# Substitutions in a minibinder against NHP2-like protein 1

Target, NHP2-like protein 1: MTEPEVNPKAYPLADAQLTKTLLDLVQQAANYKQLRKGANEATKTLNRGIAEFIVMAADAEPLEIILHLPLLCEDKNVPYVFVRSKQALGRACGVSRPVIACAVTIKEGSQLKPQIQSLQQSIERLLV

Starting minibinder: MLSEKEVRRAVDDIIELVAIEMYVKGKRPEEFSRKEIFDRAREIDKEEDFGLDATDEEMEELVEEILEKGEEIYDHLEELYEEYLRRR

A model of the two together, with the target as the first chain:
């Protein structure tokens, strides 16, 4: 059985291990109210300077509806990464629908800060 | 009741969101009618719950800002895309 082919424009793509770590943190961020779900919400966090990093789904159809997010992230120096499945991202966000993009947000004094920083570094190594 | 700062922020967000939709469609702001822009901006206000509650006259001013600043945002996104391609 072969794995589904991923749109090459969904760069960078997290491997299986990073995906698991990312989705675990996204779920925790949702619980701590440090998560914004949706492409428009992610855009707003970038414009407002409150995004820690952006997670997108490589199987968004069409993918073009979220491809402005990498551009904005590069402009704002915000780490960004794709995971394979919008269904998995939706579950991590705590909703029963697919999610094609989300943002983990800055929160003063957050208990998630060490995990966020570790993931930011992992994501940045993929982008360099 | 939104503060002046909150109104400006909401307006700026709406301008960018509309411009991004234009960019994604591959159509520059001048390719849209004023009514299309007006209606879309009002829809975004509702969808994102900004709470502008703008009069029609205030919305016409927003349309002018979208036409003017949307061109700049579109150009900037194109520049970012070209730079992104060079790095990748």
């Amino acid at each position: 059985m072969t794995e589904p082919e991923v749109n090459p424009k969904a760069y960078p793509l997290a491997d299986a291990q990073l995906t698991k770590t990312l989705l675990d943190l996204v779920q925790q961020a949702a619980n701590y109210k440090q998560l914004r779900k949706g492409a428009n919400e992610a855009t707003k966090t970038l414009n407002r300077g409150i995004a820690e990093f952006i997670v997108m789904a490589a199987d968004a159809e069409p993918l073009e509806i979220i491809l402005h997010l990498p551009l904005l992230c590069e402009d704002k120096n915000v780490p960004y990464v794709f995971v394979r499945s919008k269904q998995a991202l939706g579950r991590a966000c705590g909703v029963s629908r697919p999610v094609i993009a989300c943002a983990v947000t800055i929160k003063e004094g957050s208990q998630l800060k060490p995990q966020i920083q570790s993931l930011q570094q992992s994501i940045e190594r993929l982008l360099v | 009741m939104l503060s002046e700062k909150e109104v400006r922020r909401a307006v700026d967000d709406i301008i960018e969101l509309v411009a991004i939709e234009m960019y994604v469609k591959g159509k520059r702001p001048e390719e849209f009618s004023r009514k299309e822009i007006f209606d879309r901006a009002r829809e975004i206000d509702k969808e994102e719950d900004f709470g502008l509650d703008a009069t029609d006259e205030e919305m016409e001013e927003l349309v002018e800002e979208i036409l003017e600043k949307g061109e700049e945002i579109y150009d900037h996104l194109e520049e970012l895309y070209e730079e992104y391609l060079r790095r990748r």

Every structure and binding effect described here is a computational prediction, not a measurement.

## V24I

The predicted effect of V24I on binding is positive. Val24, in binder helix 1, only grazes target Glu64, Ile65 and His68, whereas Ile24 rests against Ile65. The extra carbon probably improves the fit between two nonpolar side chains. This mutant becomes the parent sequence, the best design so far and the basis for further substitution.

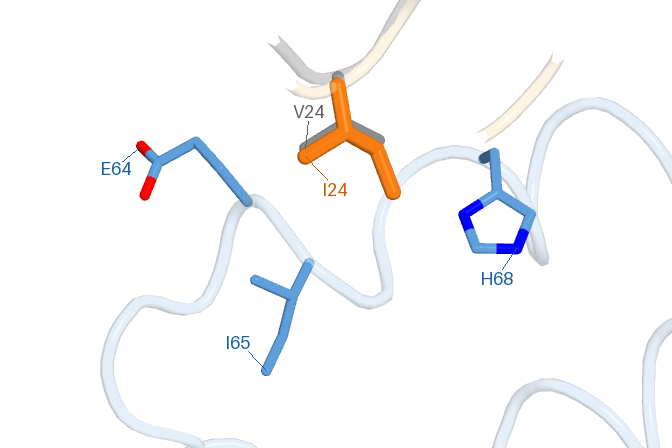
V24I beside target Glu64, Ile65 and His68, with the old side chain gray, the new one orange and target residues blue. In every panel, a dashed line is a polar contact in that particular model; the text goes by what most predictions agree on, which may be fewer bonds.

## L80I

The L80I mutant is dropped, as it is predicted to bind far worse. Leu80, in binder helix 3, lies against target Leu71 and Asp75. The mutant cannot be placed reliably on the target, so its contacts offer no explanation.

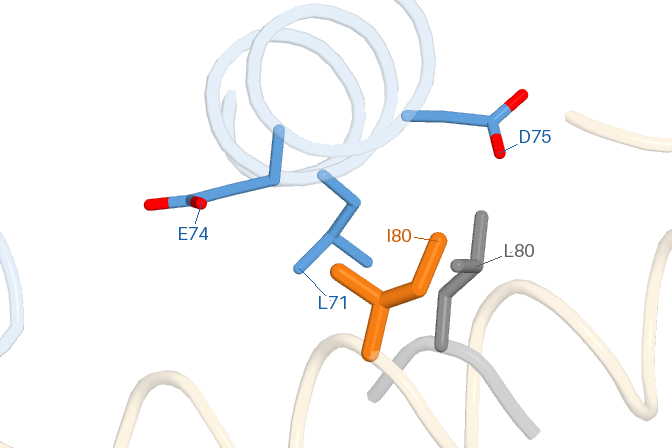
L80I with target Leu71, Glu74 and Asp75.

## L17I and H76L

Predicted binding of the L17I/H76L mutant is severely impaired. In the parent sequence, Leu17 of helix 1 contacts target Asn40 and Thr43, and His76 of helix 3 hydrogen-bonds to target Asp75. A leucine side chain cannot form that bond, but no dependable complex emerges, and either substitution could be responsible.

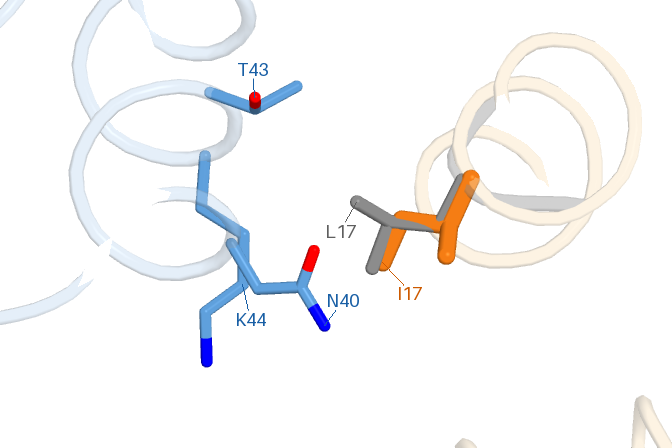
L17I overlaid on the parent pose, near target Asn40, Thr43 and Lys44.

## H76R and Y81K

The modelled interface of H76R/Y81K is worse than that of the parent sequence, which is retained. In binder helix 3, Arg76 replaces the hydrogen bond to target Asp75 with a salt bridge, and Lys81 touches target Leu71 as tyrosine did. Binder Tyr84 gains contact with target Tyr11 and Tyr80, while binder Glu48 loses its packing against target Asn40. Lysine may be a poorer partner for nonpolar Leu71, although its effect is not isolated.

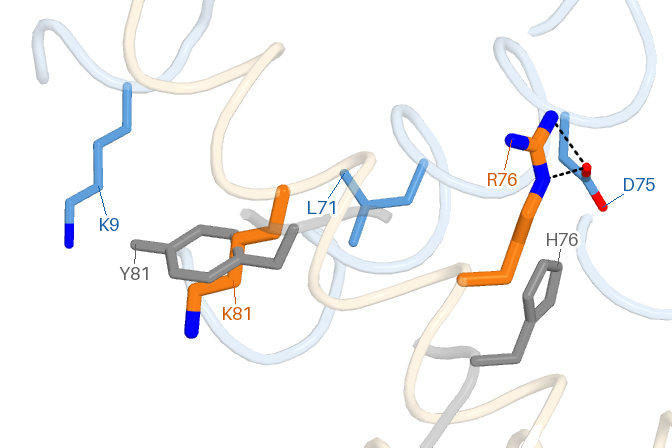
Y81K and H76R with target Lys9, Leu71 and Asp75.

## D13R

The computed effect of D13R on binding is strongly negative. Asp13, in binder helix 1, hydrogen-bonds to target Asn47 and forms a salt bridge with target Arg48. The mutant has no well-defined binding mode, plausibly because it brings a positive charge toward Arg48. Aspartate stays.

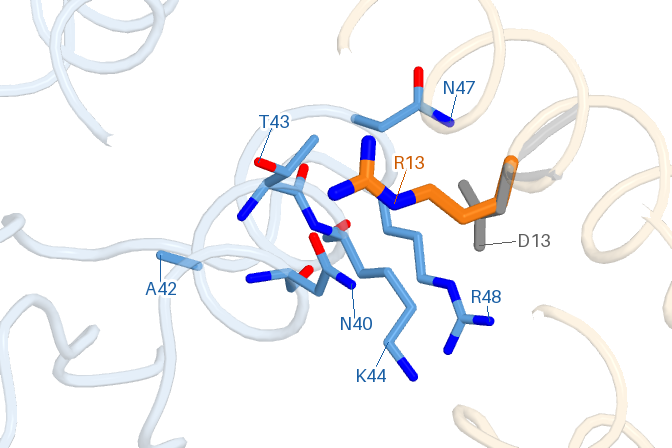
D13R overlaid on the parent pose, with target Asn40, Ala42, Thr43, Lys44, Asn47 and Arg48.

## R9L

The R9L mutant is discarded for weaker predicted binding. Arg9, in binder helix 1, lies against target Arg48 despite their like charges, and Leu9 scarcely reaches it. The lost packing may outweigh any relief from repulsion.

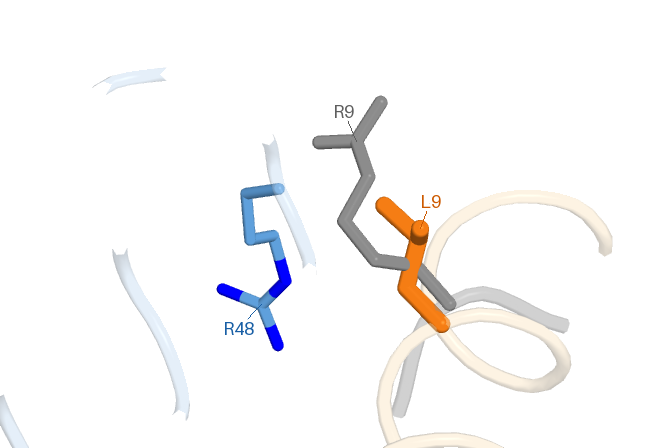
R9L beside target Arg48.

## D13S and E48A

In predicted binding, the D13S/E48A mutant is greatly impaired, and its placement is uncertain. In the parent sequence, Asp13 pairs with target Arg48, while Glu48 of helix 2 pairs with target Lys44 and hydrogen-bonds to target Asn40. Neither serine nor alanine can make a salt bridge, a likely cost that cannot be apportioned between them.

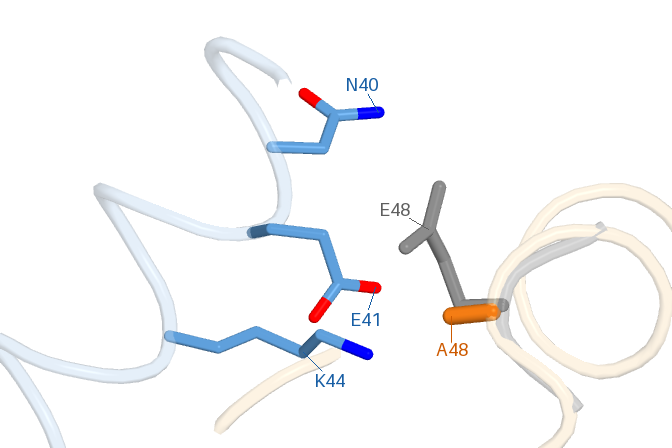
E48A overlaid on the parent pose, with target Asn40, Glu41 and Lys44.

## R9E and Y84W

The R9E/Y84W interface is predicted to be better than that of the parent sequence, and both substitutions are carried forward. Binder Glu9 only brushes target Arg48 but removes the like-charge pairing. In helix 3, Trp84 keeps the tyrosine's contact with target Leu71 and adds target Glu74. Binder Asp13 loses its hydrogen bond to target Asn47. Better charge matching, the larger ring or both could account for the gain.

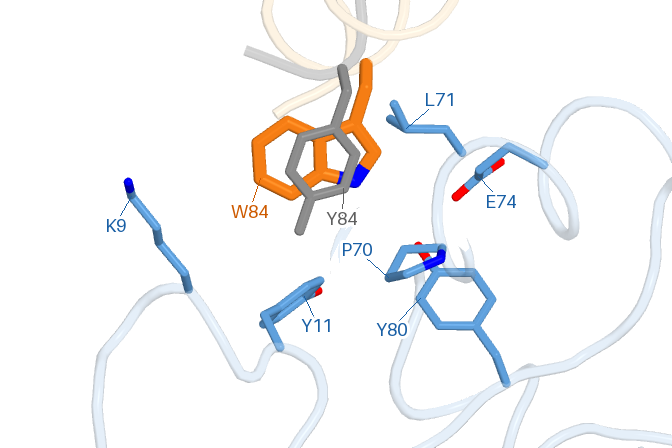
Y84W among target Lys9, Tyr11, Pro70, Leu71, Glu74 and Tyr80.

## E9M and L17N

Together, E9M and L17N have a strongly negative effect on predicted binding, and no reliable complex results. Methionine removes the binder's negative charge near target Arg48, and asparagine puts a polar amide where Leu17 meets target Asn40 and Thr43. Either may be costly, and neither is kept.

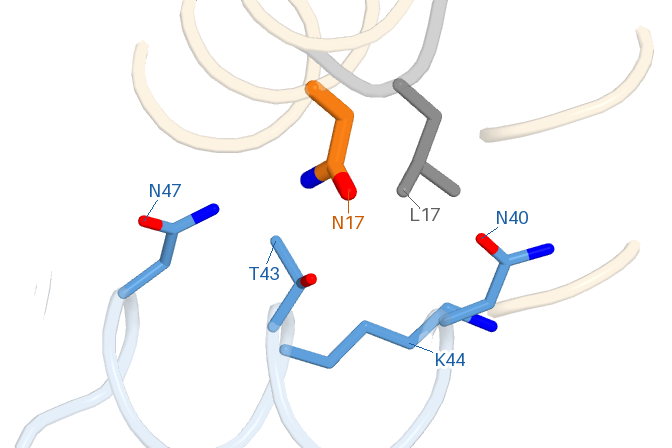
L17N with target Asn40, Thr43, Lys44 and Asn47.

## M1G and E48M

The M1G/E48M mutant is rejected, with far weaker binding expected. Binder Met1 lies in a loop without lasting target contact, whereas binder Glu48 engages target Asn40 and Lys44 despite the nearby negative charge of target Glu41. Loss of the carboxylate is a plausible cause, but it is not tested alone, and the bound arrangement is unresolved.

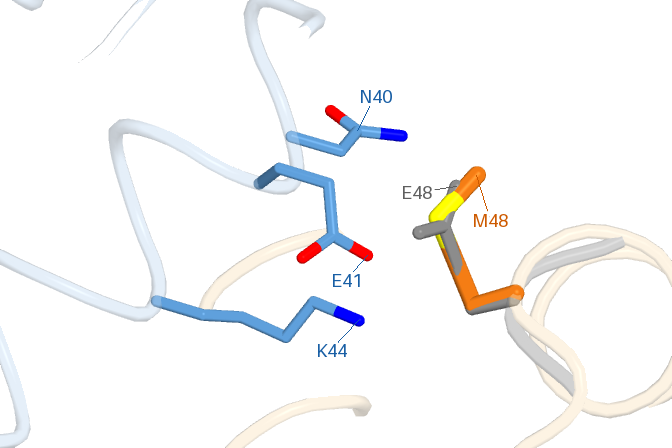
E48M overlaid on the parent pose, with target Asn40, Glu41 and Lys44.

## E16L

Predicted binding of the E16L mutant is greatly improved, making it the parent sequence. Glu16, in binder helix 1, hydrogen-bonds to target Asn47; Leu16 instead nestles against target Thr43 and Asn47. Binder Glu9 gains a salt bridge with target Arg48, and binder Asp13 recovers its hydrogen bond to Asn47. This patch appears to favor nonpolar coverage, with neighboring acids supplying the polar interactions.

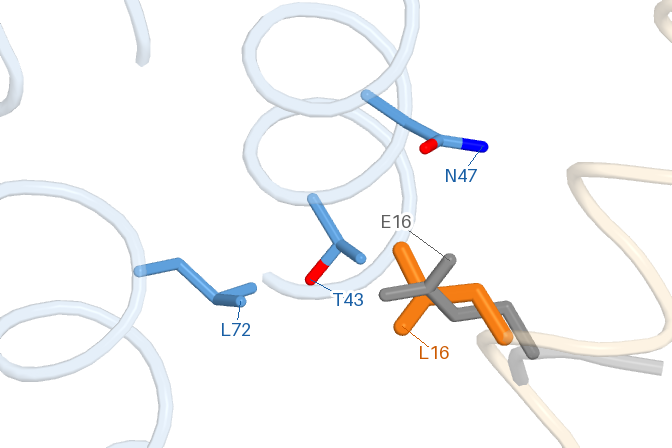
E16L with target Thr43, Asn47 and Leu72.

## H76Y

The computed interface of H76Y is far worse than that of the parent sequence. Like histidine, binder Tyr76 touches and hydrogen-bonds to target Asp75, so the local contacts do not explain the result. Binder Trp84 gains contact with target Glu74, but binder Glu9 loses its salt bridge and binder Leu77 its contact with target Leu71. The larger ring may shift the binder.

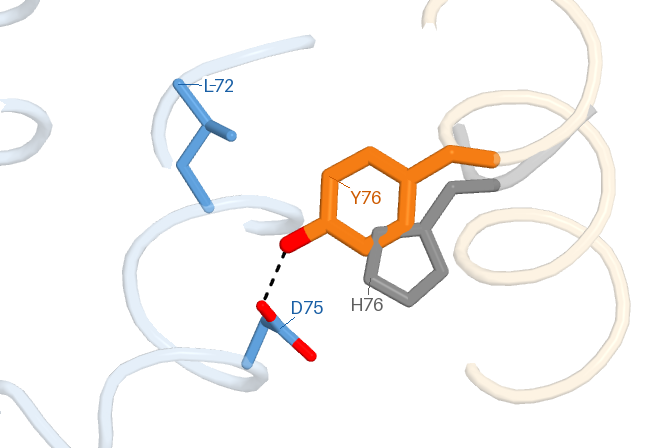
H76Y beside target Leu72 and Asp75.

## R88E

The effect of R88E on predicted binding is negative. Arg88, in the binder's terminal loop, leans on target Tyr11, whereas Glu88 finds no stable partner. Binder Tyr81 gains a hydrogen bond to target Lys9, but binder Glu9 loses its packing and salt bridge with target Arg48. Arginine, whose long cationic side chain probably suits the aromatic ring better, is retained.

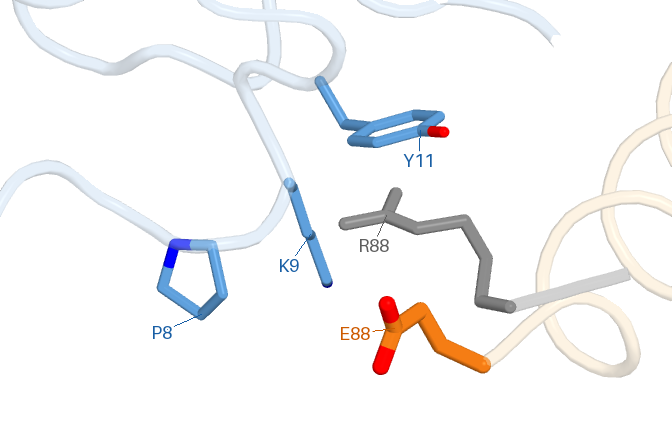
R88E with target Pro8, Lys9 and Tyr11.

## D12E and D13H

The D12E/D13H mutant is set aside, as its modelled binding is much worse. In binder helix 1, Asp12 only skims target Asn47, while Asp13 engages target Lys44, Asn47 and Arg48. No trustworthy placement is obtained. The result fits a need for aspartate at position 13, although D12E may contribute.

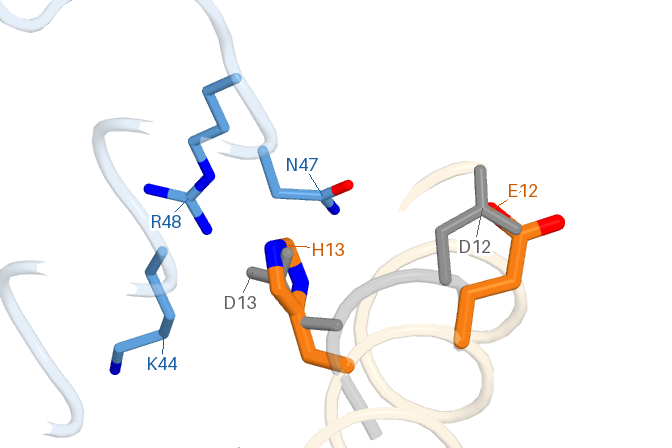
D13H and D12E with target Lys44, Asn47 and Arg48.

## Y23W and G26K

In predicted binding, the Y23W/G26K mutant is improved, and it becomes the parent sequence. Tyr23, in binder helix 1, contacts target Leu71, and Trp23 spans both Leu71 and His68. Binder loop position 26 makes no persistent contact before or after. Binder Tyr81 gains a hydrogen bond to target Lys9 and binder Trp84 reaches target Pro70, while binder Glu9 and Leu77 lose contacts with target Arg48 and Leu71, respectively. Broader aromatic packing may explain the gain, but an effect of Lys26 is not excluded.

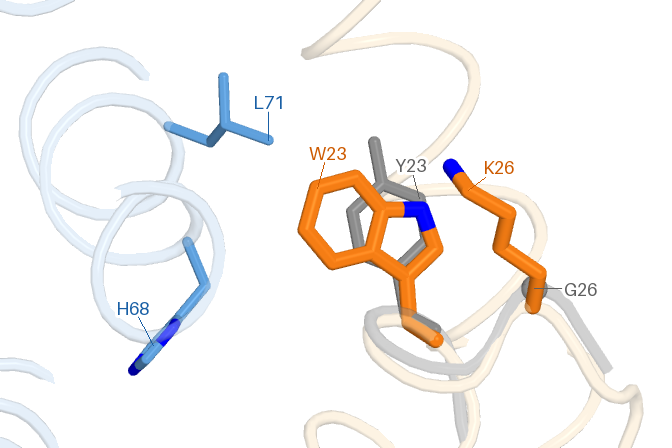
Y23W and G26K with target His68 and Leu71.

## L80I in the updated parent sequence

The predicted interface of L80I is now about equal to that of the parent sequence, so leucine stays. Binder Ile80 preserves the contacts with target Leu71 and Asp75, and binder Leu77 and Trp84 pick up target Leu71 and Glu74, respectively. The contrast with the earlier L80I mutant suggests that tolerance depends on the surrounding sequence.

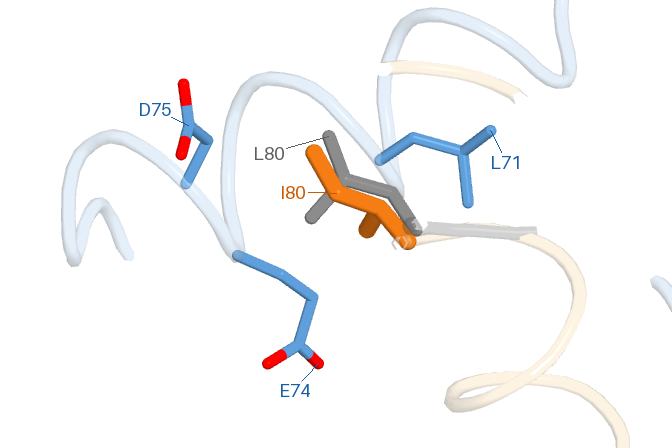
L80I beside target Leu71, Glu74 and Asp75.

## L17V and L85A

The computed effect of L17V with L85A on binding is strongly negative. The shorter binder Val17 hardly reaches target Asn40 and Thr43, and Ala85 in helix 3 gives up a marginal contact with target Lys9. Binder Trp84 also loses a hydrogen bond to target Tyr80. Reduced packing is a reasonable explanation, though the two substitutions are not separated.

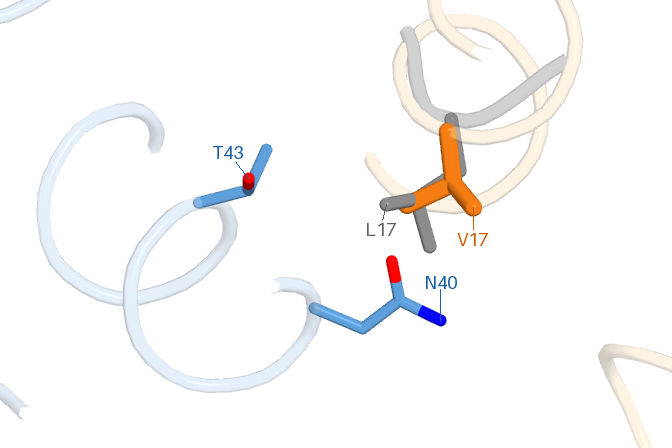
L17V with target Asn40 and Thr43.

## R9E, E16L, Y23W, V24I, G26K and Y84W combined

The best design overall carries these six substitutions. It is predicted to bind far better than the starting minibinder, through a confidently modelled interface.

Final sequence: MLSEKEVREAVDDIILLVAIEMWIKKKRPEEFSRKEIFDRAREIDKEEDFGLDATDEEMEELVEEILEKGEEIYDHLEELYEEWLRRR

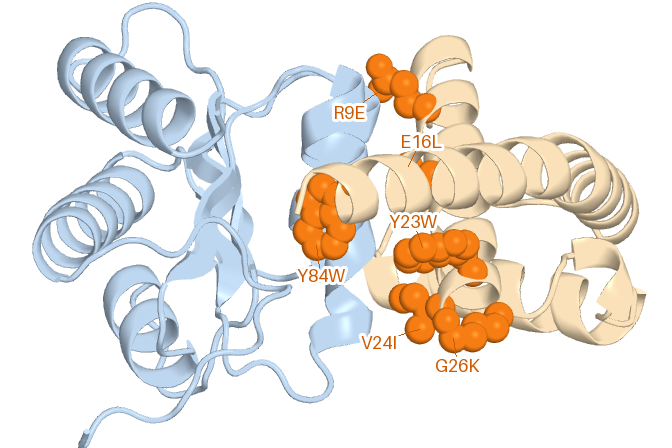
The final complex, with the target pale blue, the binder pale orange and side chains that differ from the start as orange spheres.

The predictions favor nonpolar side chains along binder helix 1: Leu16 and Leu17 over target Asn40, Thr43 and Asn47, and Ile20, Trp23 and Ile24 over target Ile65, His68 and Leu71. From helix 3, Leu80 and the aromatic Tyr81 and Trp84 also converge on target Leu71. Leu16 and Ile24 are supported by single substitutions, whereas each tryptophan is supported only as part of a pair.

Around this packing, the models favor acidic binder residues, Asp13 and Glu48, opposite target Arg48 and Lys44, with binder Phe50 also against Lys44. They retain the binder's compact, hydrogen-bonding His76 at target Asp75, and its basic Arg87 and Arg88 at target Glu74 and Tyr11.

In the binder, the predictions disfavor charge reversal at positions 13 and 88, tyrosine at 76 and leucine in place of Arg9. Every mutant that replaces Leu17 or Glu48 also has far worse predicted binding, although each carries a second substitution.